# Designing a minibinder for an LptE family protein

This site on an LptE family protein from Ignavibacteria presents charged and oily surfaces side by side. Aspartates, interspersed with basic residues, border a patch of leucine, valine and tryptophan. A binder has to cover the nonpolar surface without stranding the neighboring charges away from water.

All structures here are computed, and each mutation's effect on binding is estimated in silico from a model's assessment of the interface, with nothing measured.

Target sequence: MNCKKITIIYCLFVLTAIHNFTGCFYSFTGASVPSHLKTVAIPVFDDKSGYGDATLRESFTRKLTQKFIDDNTLMVAPKADADAILECTIVSVSPEVPQSVTSSENGTETVSVRRITVTVRAVFKDLVKKKTISEKRYSDYGDFDADTDVVIGRKQAVESAIDKISDDILLGTVSNW

Starting binder sequence: VRELEEIFERLLEQYREGAPKKRVRRRIRLWYKQELRKARSEFEEGMKRRGSRRVVRAYRRTRRELRRAYERAMRELNQ

The binder is a helical miniprotein of 79 residues that meets the target mainly through its second helix. Each step makes one mutation in the reference, the best design up to that point.

## Tyrosine in place of Lys33

Lys33, on the binder's second helix, forms a salt bridge with target Asp167 but also lies near the like charge of target Lys67. Putting tyrosine here is computed to be unfavorable, so the starting design remains the reference.

The variant has no reliably predicted pose, leaving its contacts unknown. Losing the positive partner for Asp167 may cost more than is saved by easing the repulsion.

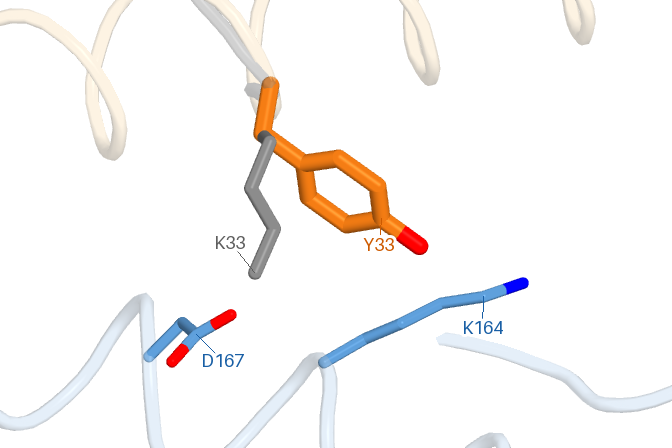
Tyrosine (orange) in place of binder Lys33 (gray), with the variant laid onto the earlier design's pose and target Lys164 and Asp167 in blue. Only one of the repeated predictions is pictured each time, with dashes for its possible hydrogen bonds; the text follows the consensus of the predictions, so the two can differ.

## Leucine in place of Glu17

Binder Glu17, in the first helix, has no lasting contact with the target. The change to leucine is computed to be neutral and is not kept.

Leucine finds no steady partner either, which probably explains the indifference. Elsewhere, binder Arg27 gains a hydrogen bond to target Ser32, without apparent benefit.

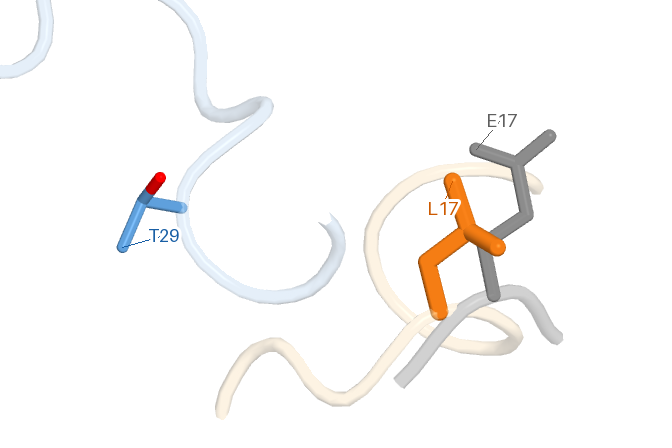
Leucine in place of binder Glu17, shown with target Thr29.

## Lysine in place of Ser41

Ser41 sits on the binder's second helix without consistently reaching the target. Lysine at this position is computed to be favorable, and the variant becomes the reference.

The pose shifts, and Lys41 forms a salt bridge with target Asp140 while lying against target Tyr141. Lysine seems well suited to this strand: its hydrocarbon stem can rest on the ring while its charged tip meets the carboxylate.

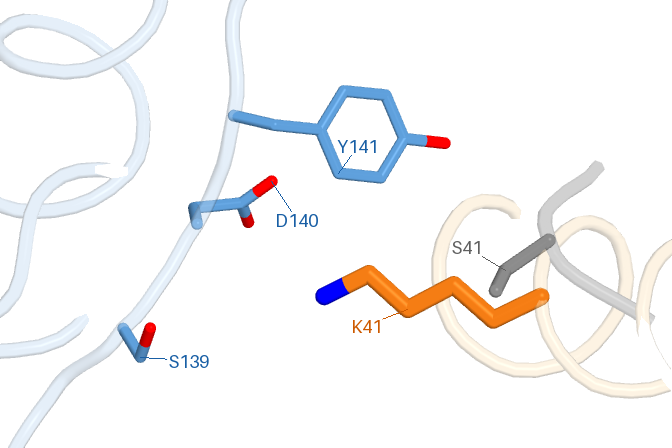
Lysine in place of binder Ser41, with target Ser139, Asp140 and Tyr141.

## Arginine in place of Lys33

In the current reference, binder Lys33 still pairs with target Asp167. Arginine is computed to make no real difference, and lysine stays.

Arg33 bridges to both Asp163 and Asp167 on the target. Together with the tyrosine result, this suggests that the positive charge is what matters, and that another exposed salt bridge adds little.

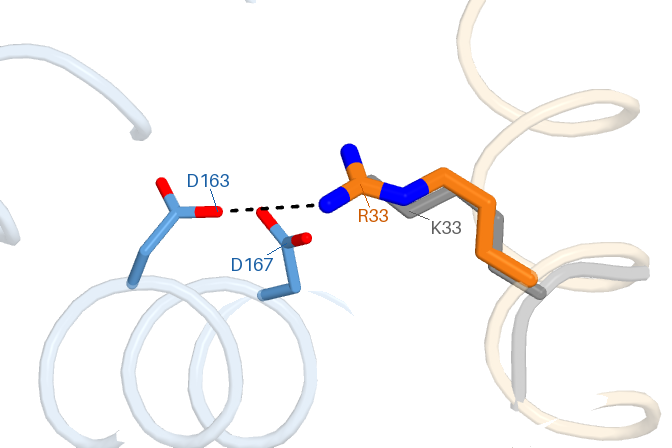
Arginine in place of binder Lys33, with target Asp163 and Asp167.

## Aspartate in place of Arg37

From the second helix, binder Arg37 makes salt bridges to target Asp140 and Asp168 and rests against target Lys164. The mutation to aspartate is computed to be strongly unfavorable and is dropped.

No dependable pose emerges. The likely cause is charge reversal, which removes the salt bridges and points a carboxylate toward acidic residues that repel it.

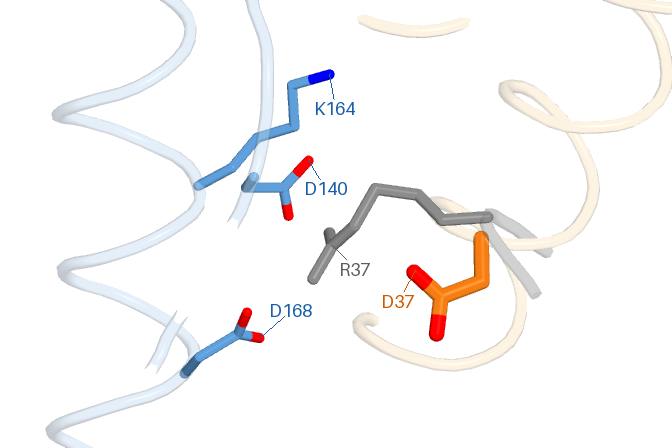
Aspartate in place of binder Arg37, with target Asp140, Lys164 and Asp168.

## Phenylalanine in place of Trp31

Binder Trp31, also in the second helix, lies against target Leu171 and Ser175. Phenylalanine is computed to be favorable here and is carried forward.

Phe31 touches the same residues, but the pose moves and binder Arg23 gains hydrogen bonds to the backbone of target Asp71 and Asn72. The smaller ring may preserve the nonpolar contact while letting the helix settle more comfortably.

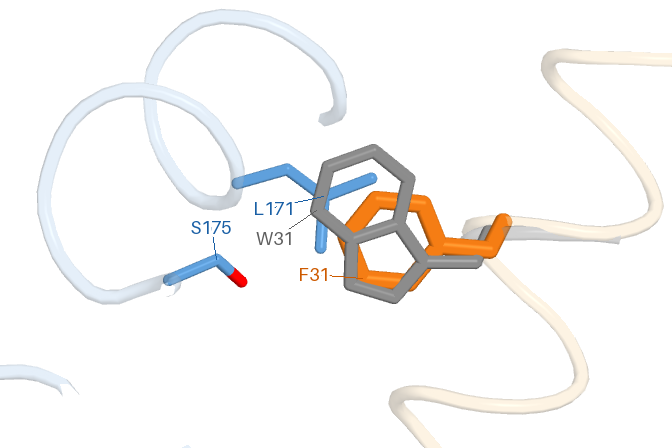
Phenylalanine in place of binder Trp31, with target Leu171 and Ser175.

## Isoleucine in place of Leu30

Next along the helix, binder Leu30 nestles against target Asp167 and Leu171. Its isomer isoleucine is computed to be highly unfavorable, so leucine remains.

Ile30 has the same neighbors, yet the pose shifts and binder Glu44 loses its hydrogen bond to target Tyr141. Isoleucine branches closer to the backbone, which may pry the helix out of position, although the contacts alone do not account for so large a penalty.

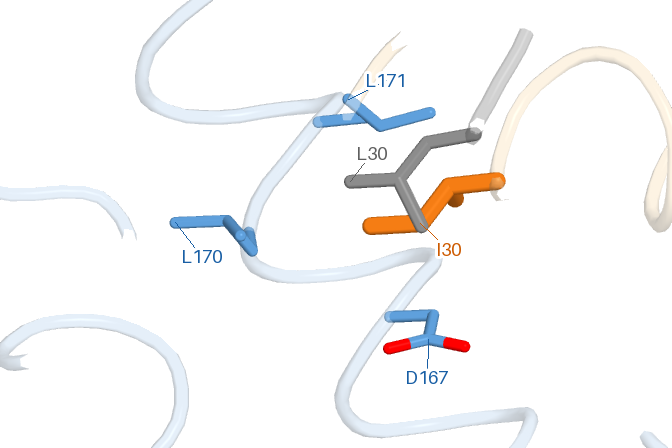
Isoleucine in place of binder Leu30, with target Asp167, Leu170 and Leu171.

## Leucine in place of Lys41

Binder Lys41 pairs with target Asp140 and leans on target Tyr141. Exchanging it for leucine is computed to be unfavorable, and the reference is unchanged.

Leu41 still touches Tyr141 but cannot form the salt bridge. Binder Lys33 also loses its bridge to target Asp167, and binder Glu44 its hydrogen bond to Tyr141. Since lysine outperforms both serine and leucine, the position appears to need charge as well as reach.

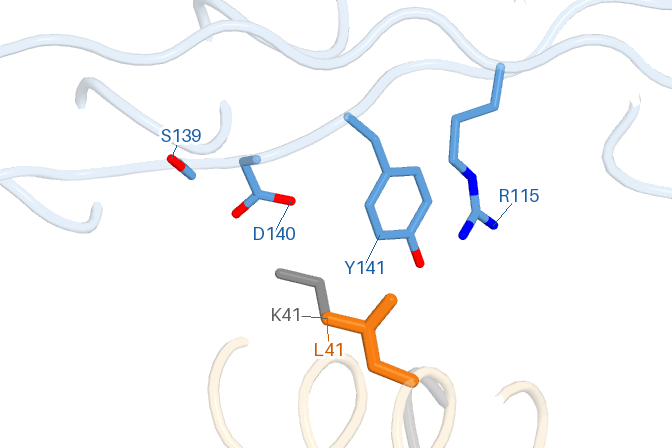
Leucine in place of binder Lys41, with target Arg115, Ser139, Asp140 and Tyr141.

## Valine in place of Ala19

Ala19 lies in the loop between the binder's first and second helices and has no persistent target contact. Valine there is computed to be very unfavorable and is discarded.

Val19 has no such contact either, but the pose changes. Binder Phe31 leaves target Ser175, while binder Lys41 gains a hydrogen bond to the backbone of target Ser139. These contacts offer no clear explanation; a branched side chain may distort the turn.

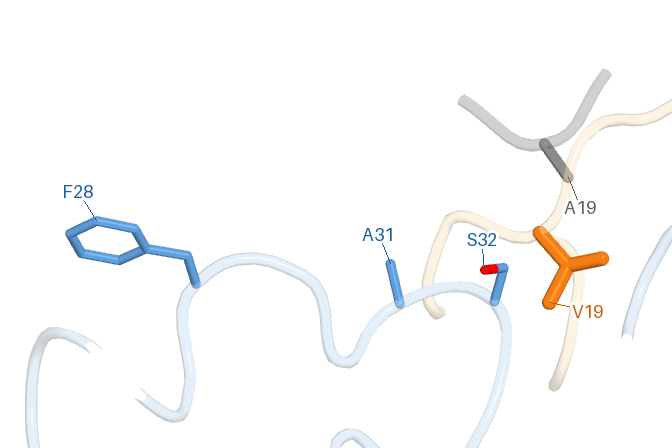
Valine in place of binder Ala19, with target Phe28, Ala31 and Ser32.

## Isoleucine in place of Val56

Binder Val56, in the third helix, does not regularly meet the target in this reference. With isoleucine the effect is computed to be negligible, so valine is retained.

Ile56 likewise stays clear of the target, and its extra carbon presumably has nothing to act on across the interface.

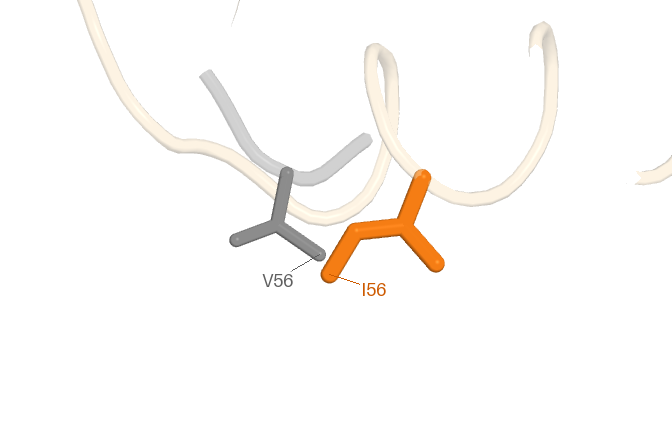
Isoleucine in place of binder Val56, with no target residue near enough to be drawn.

## Tyrosine in place of Arg26

Early in the second helix, binder Arg26 rests on target Asp70 and hydrogen-bonds to its backbone. The switch to tyrosine is computed to be favorable, giving a new reference.

Tyr26 gives up that hydrogen bond but spreads across target Asp70, Asp71 and Leu170. As the pose adjusts, binder Arg23 settles against Asp71. Further along, binder Arg40 hydrogen-bonds to the backbone of target Thr102, and binder Phe43 touches the same threonine. A broad ring probably suits this mixed surface, though the distant contacts may share the credit.

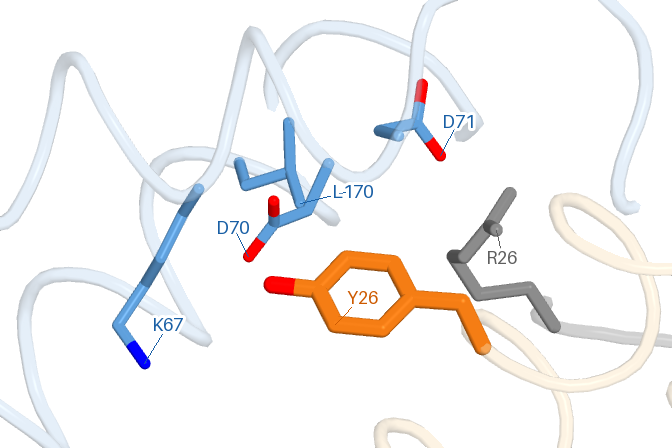
Tyrosine in place of binder Arg26, with target Lys67, Asp70, Asp71 and Leu170.

## Leucine in place of Arg27

The adjacent binder residue, Arg27, forms a salt bridge with target Asp71, hydrogen-bonds to target Thr73 and lies against target Val174. Leucine is computed to be sharply unfavorable and is not adopted.

Leu27 only grazes target Asp71 and Leu171, and a new contact between binder Gln34 and Leu171 does not compensate. Arginine apparently serves both kinds of surface, with a nonpolar stem and a polar head that the shorter leucine cannot match.

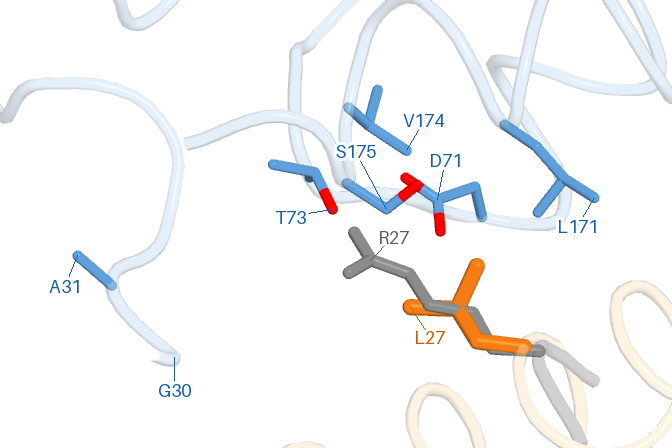
Leucine in place of binder Arg27, with target residues including Asp71, Thr73, Leu171 and Val174.

## Threonine in place of Arg23

Near the start of the second helix, binder Arg23 hydrogen-bonds to the backbone of target Asp71 and Asn72 and presses against Asp71 and Thr73. Threonine is computed to be favorable, and this variant takes over as the reference.

Thr23 keeps only the contact with Asp71, including the backbone hydrogen bond. Fewer contacts do not obviously explain a gain, but a short side chain may secure that bond without the cost of immobilizing a flexible arginine.

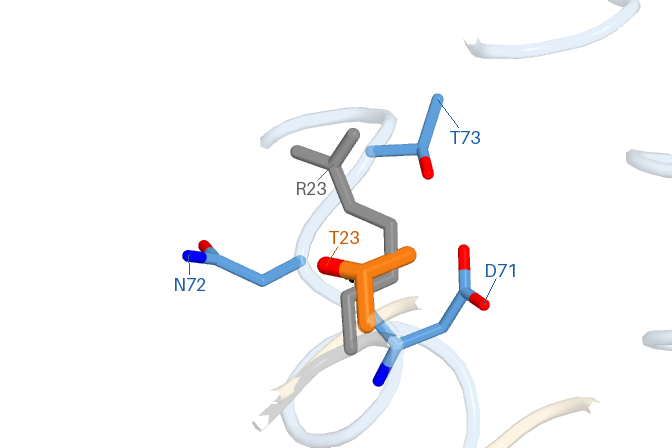
Threonine in place of binder Arg23, with target Asp71, Asn72 and Thr73.

## Tyrosine in place of Thr23

Binder Thr23 now sits against target Asp71, hydrogen-bonded to its backbone. Enlarging it to tyrosine is computed to be markedly unfavorable, and threonine stays.

Tyr23 merely brushes target Thr29, Asp71 and Thr73, and the hydrogen bond is gone. Binder Lys48 no longer lies near the like charge of target Arg115, but that does not offset the loss. Arginine and threonine can both reach the Asp71 backbone, whereas the rigid ring probably holds its hydroxyl too far out.

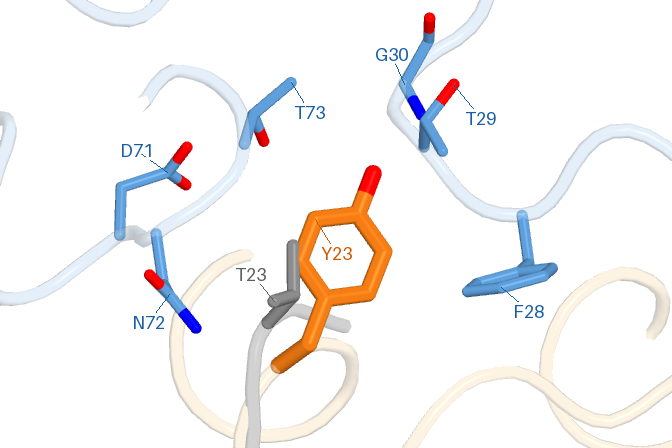
Tyrosine in place of binder Thr23, with target residues including Thr29, Asp71 and Thr73.

## Leucine in place of Tyr26

Binder Tyr26 covers target Asp70, Asp71 and Leu170. Leucine in this position is computed to be strongly unfavorable and is set aside.

Leu26 touches the aspartates but misses Leu170. It offers neither tyrosine's reach nor arginine's hydrogen bond, so hydrophobicity alone seems insufficient.

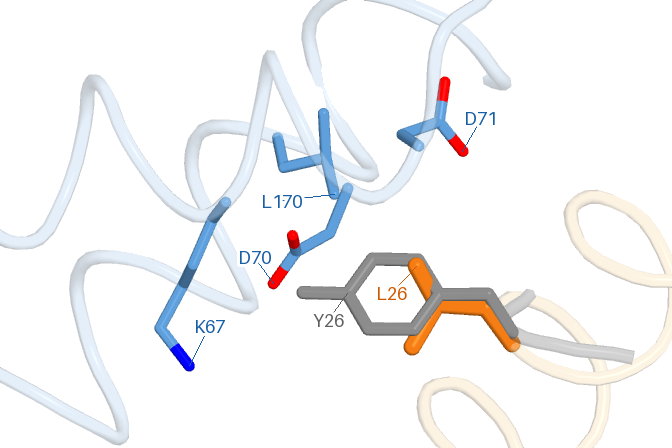
Leucine in place of binder Tyr26, with target Lys67, Asp70, Asp71 and Leu170.

## The resulting design

The best design carries threonine in place of Arg23, tyrosine in place of Arg26, phenylalanine in place of Trp31 and lysine in place of Ser41. Together these are computed to be strongly favorable relative to the start, and the interface is predicted with confidence.

Final binder sequence: VRELEEIFERLLEQYREGAPKKTVRYRIRLFYKQELRKARKEFEEGMKRRGSRRVVRAYRRTRRELRRAYERAMRELNQ

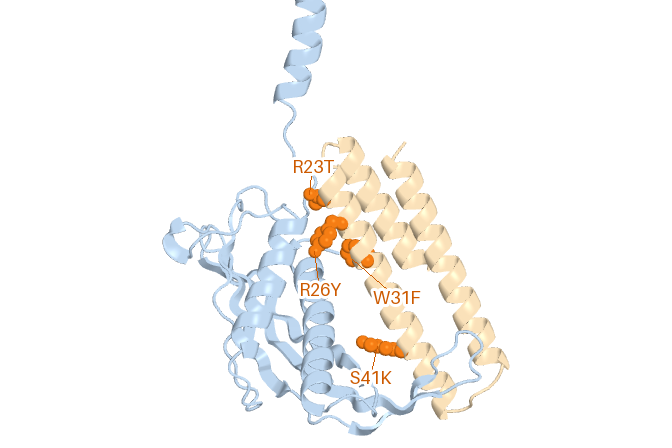
The whole final complex, with the target pale blue, the binder pale orange and the side chains that differ from the start as orange spheres.

## What this target wants from a binder

The predictions favor a helix with a closely fitted nonpolar center and positive charges on either side. At the center, binder Leu30 and Phe31 cover target Leu171, with Phe31 also reaching target Ser175 and Trp177. Binder position 26 does best with tyrosine, which extends to target Leu170, and position 23 with a small threonine bonded to the backbone of target Asp71.

The target's aspartates call for long, basic binder side chains: Arg27 for Asp71, lysine or arginine at 33 for Asp167, Arg37 for Asp140 and Asp168, and Lys41 for Asp140. Binder Gln34 and Glu44 add polar contacts, though neither is tested by mutation.

The predictions argue against removing or reversing those positive charges, and against isoleucine at binder position 30, tyrosine at 23, leucine at 26 or valine in the loop at 19. The changes tried at 17 and 56 bring no computed benefit.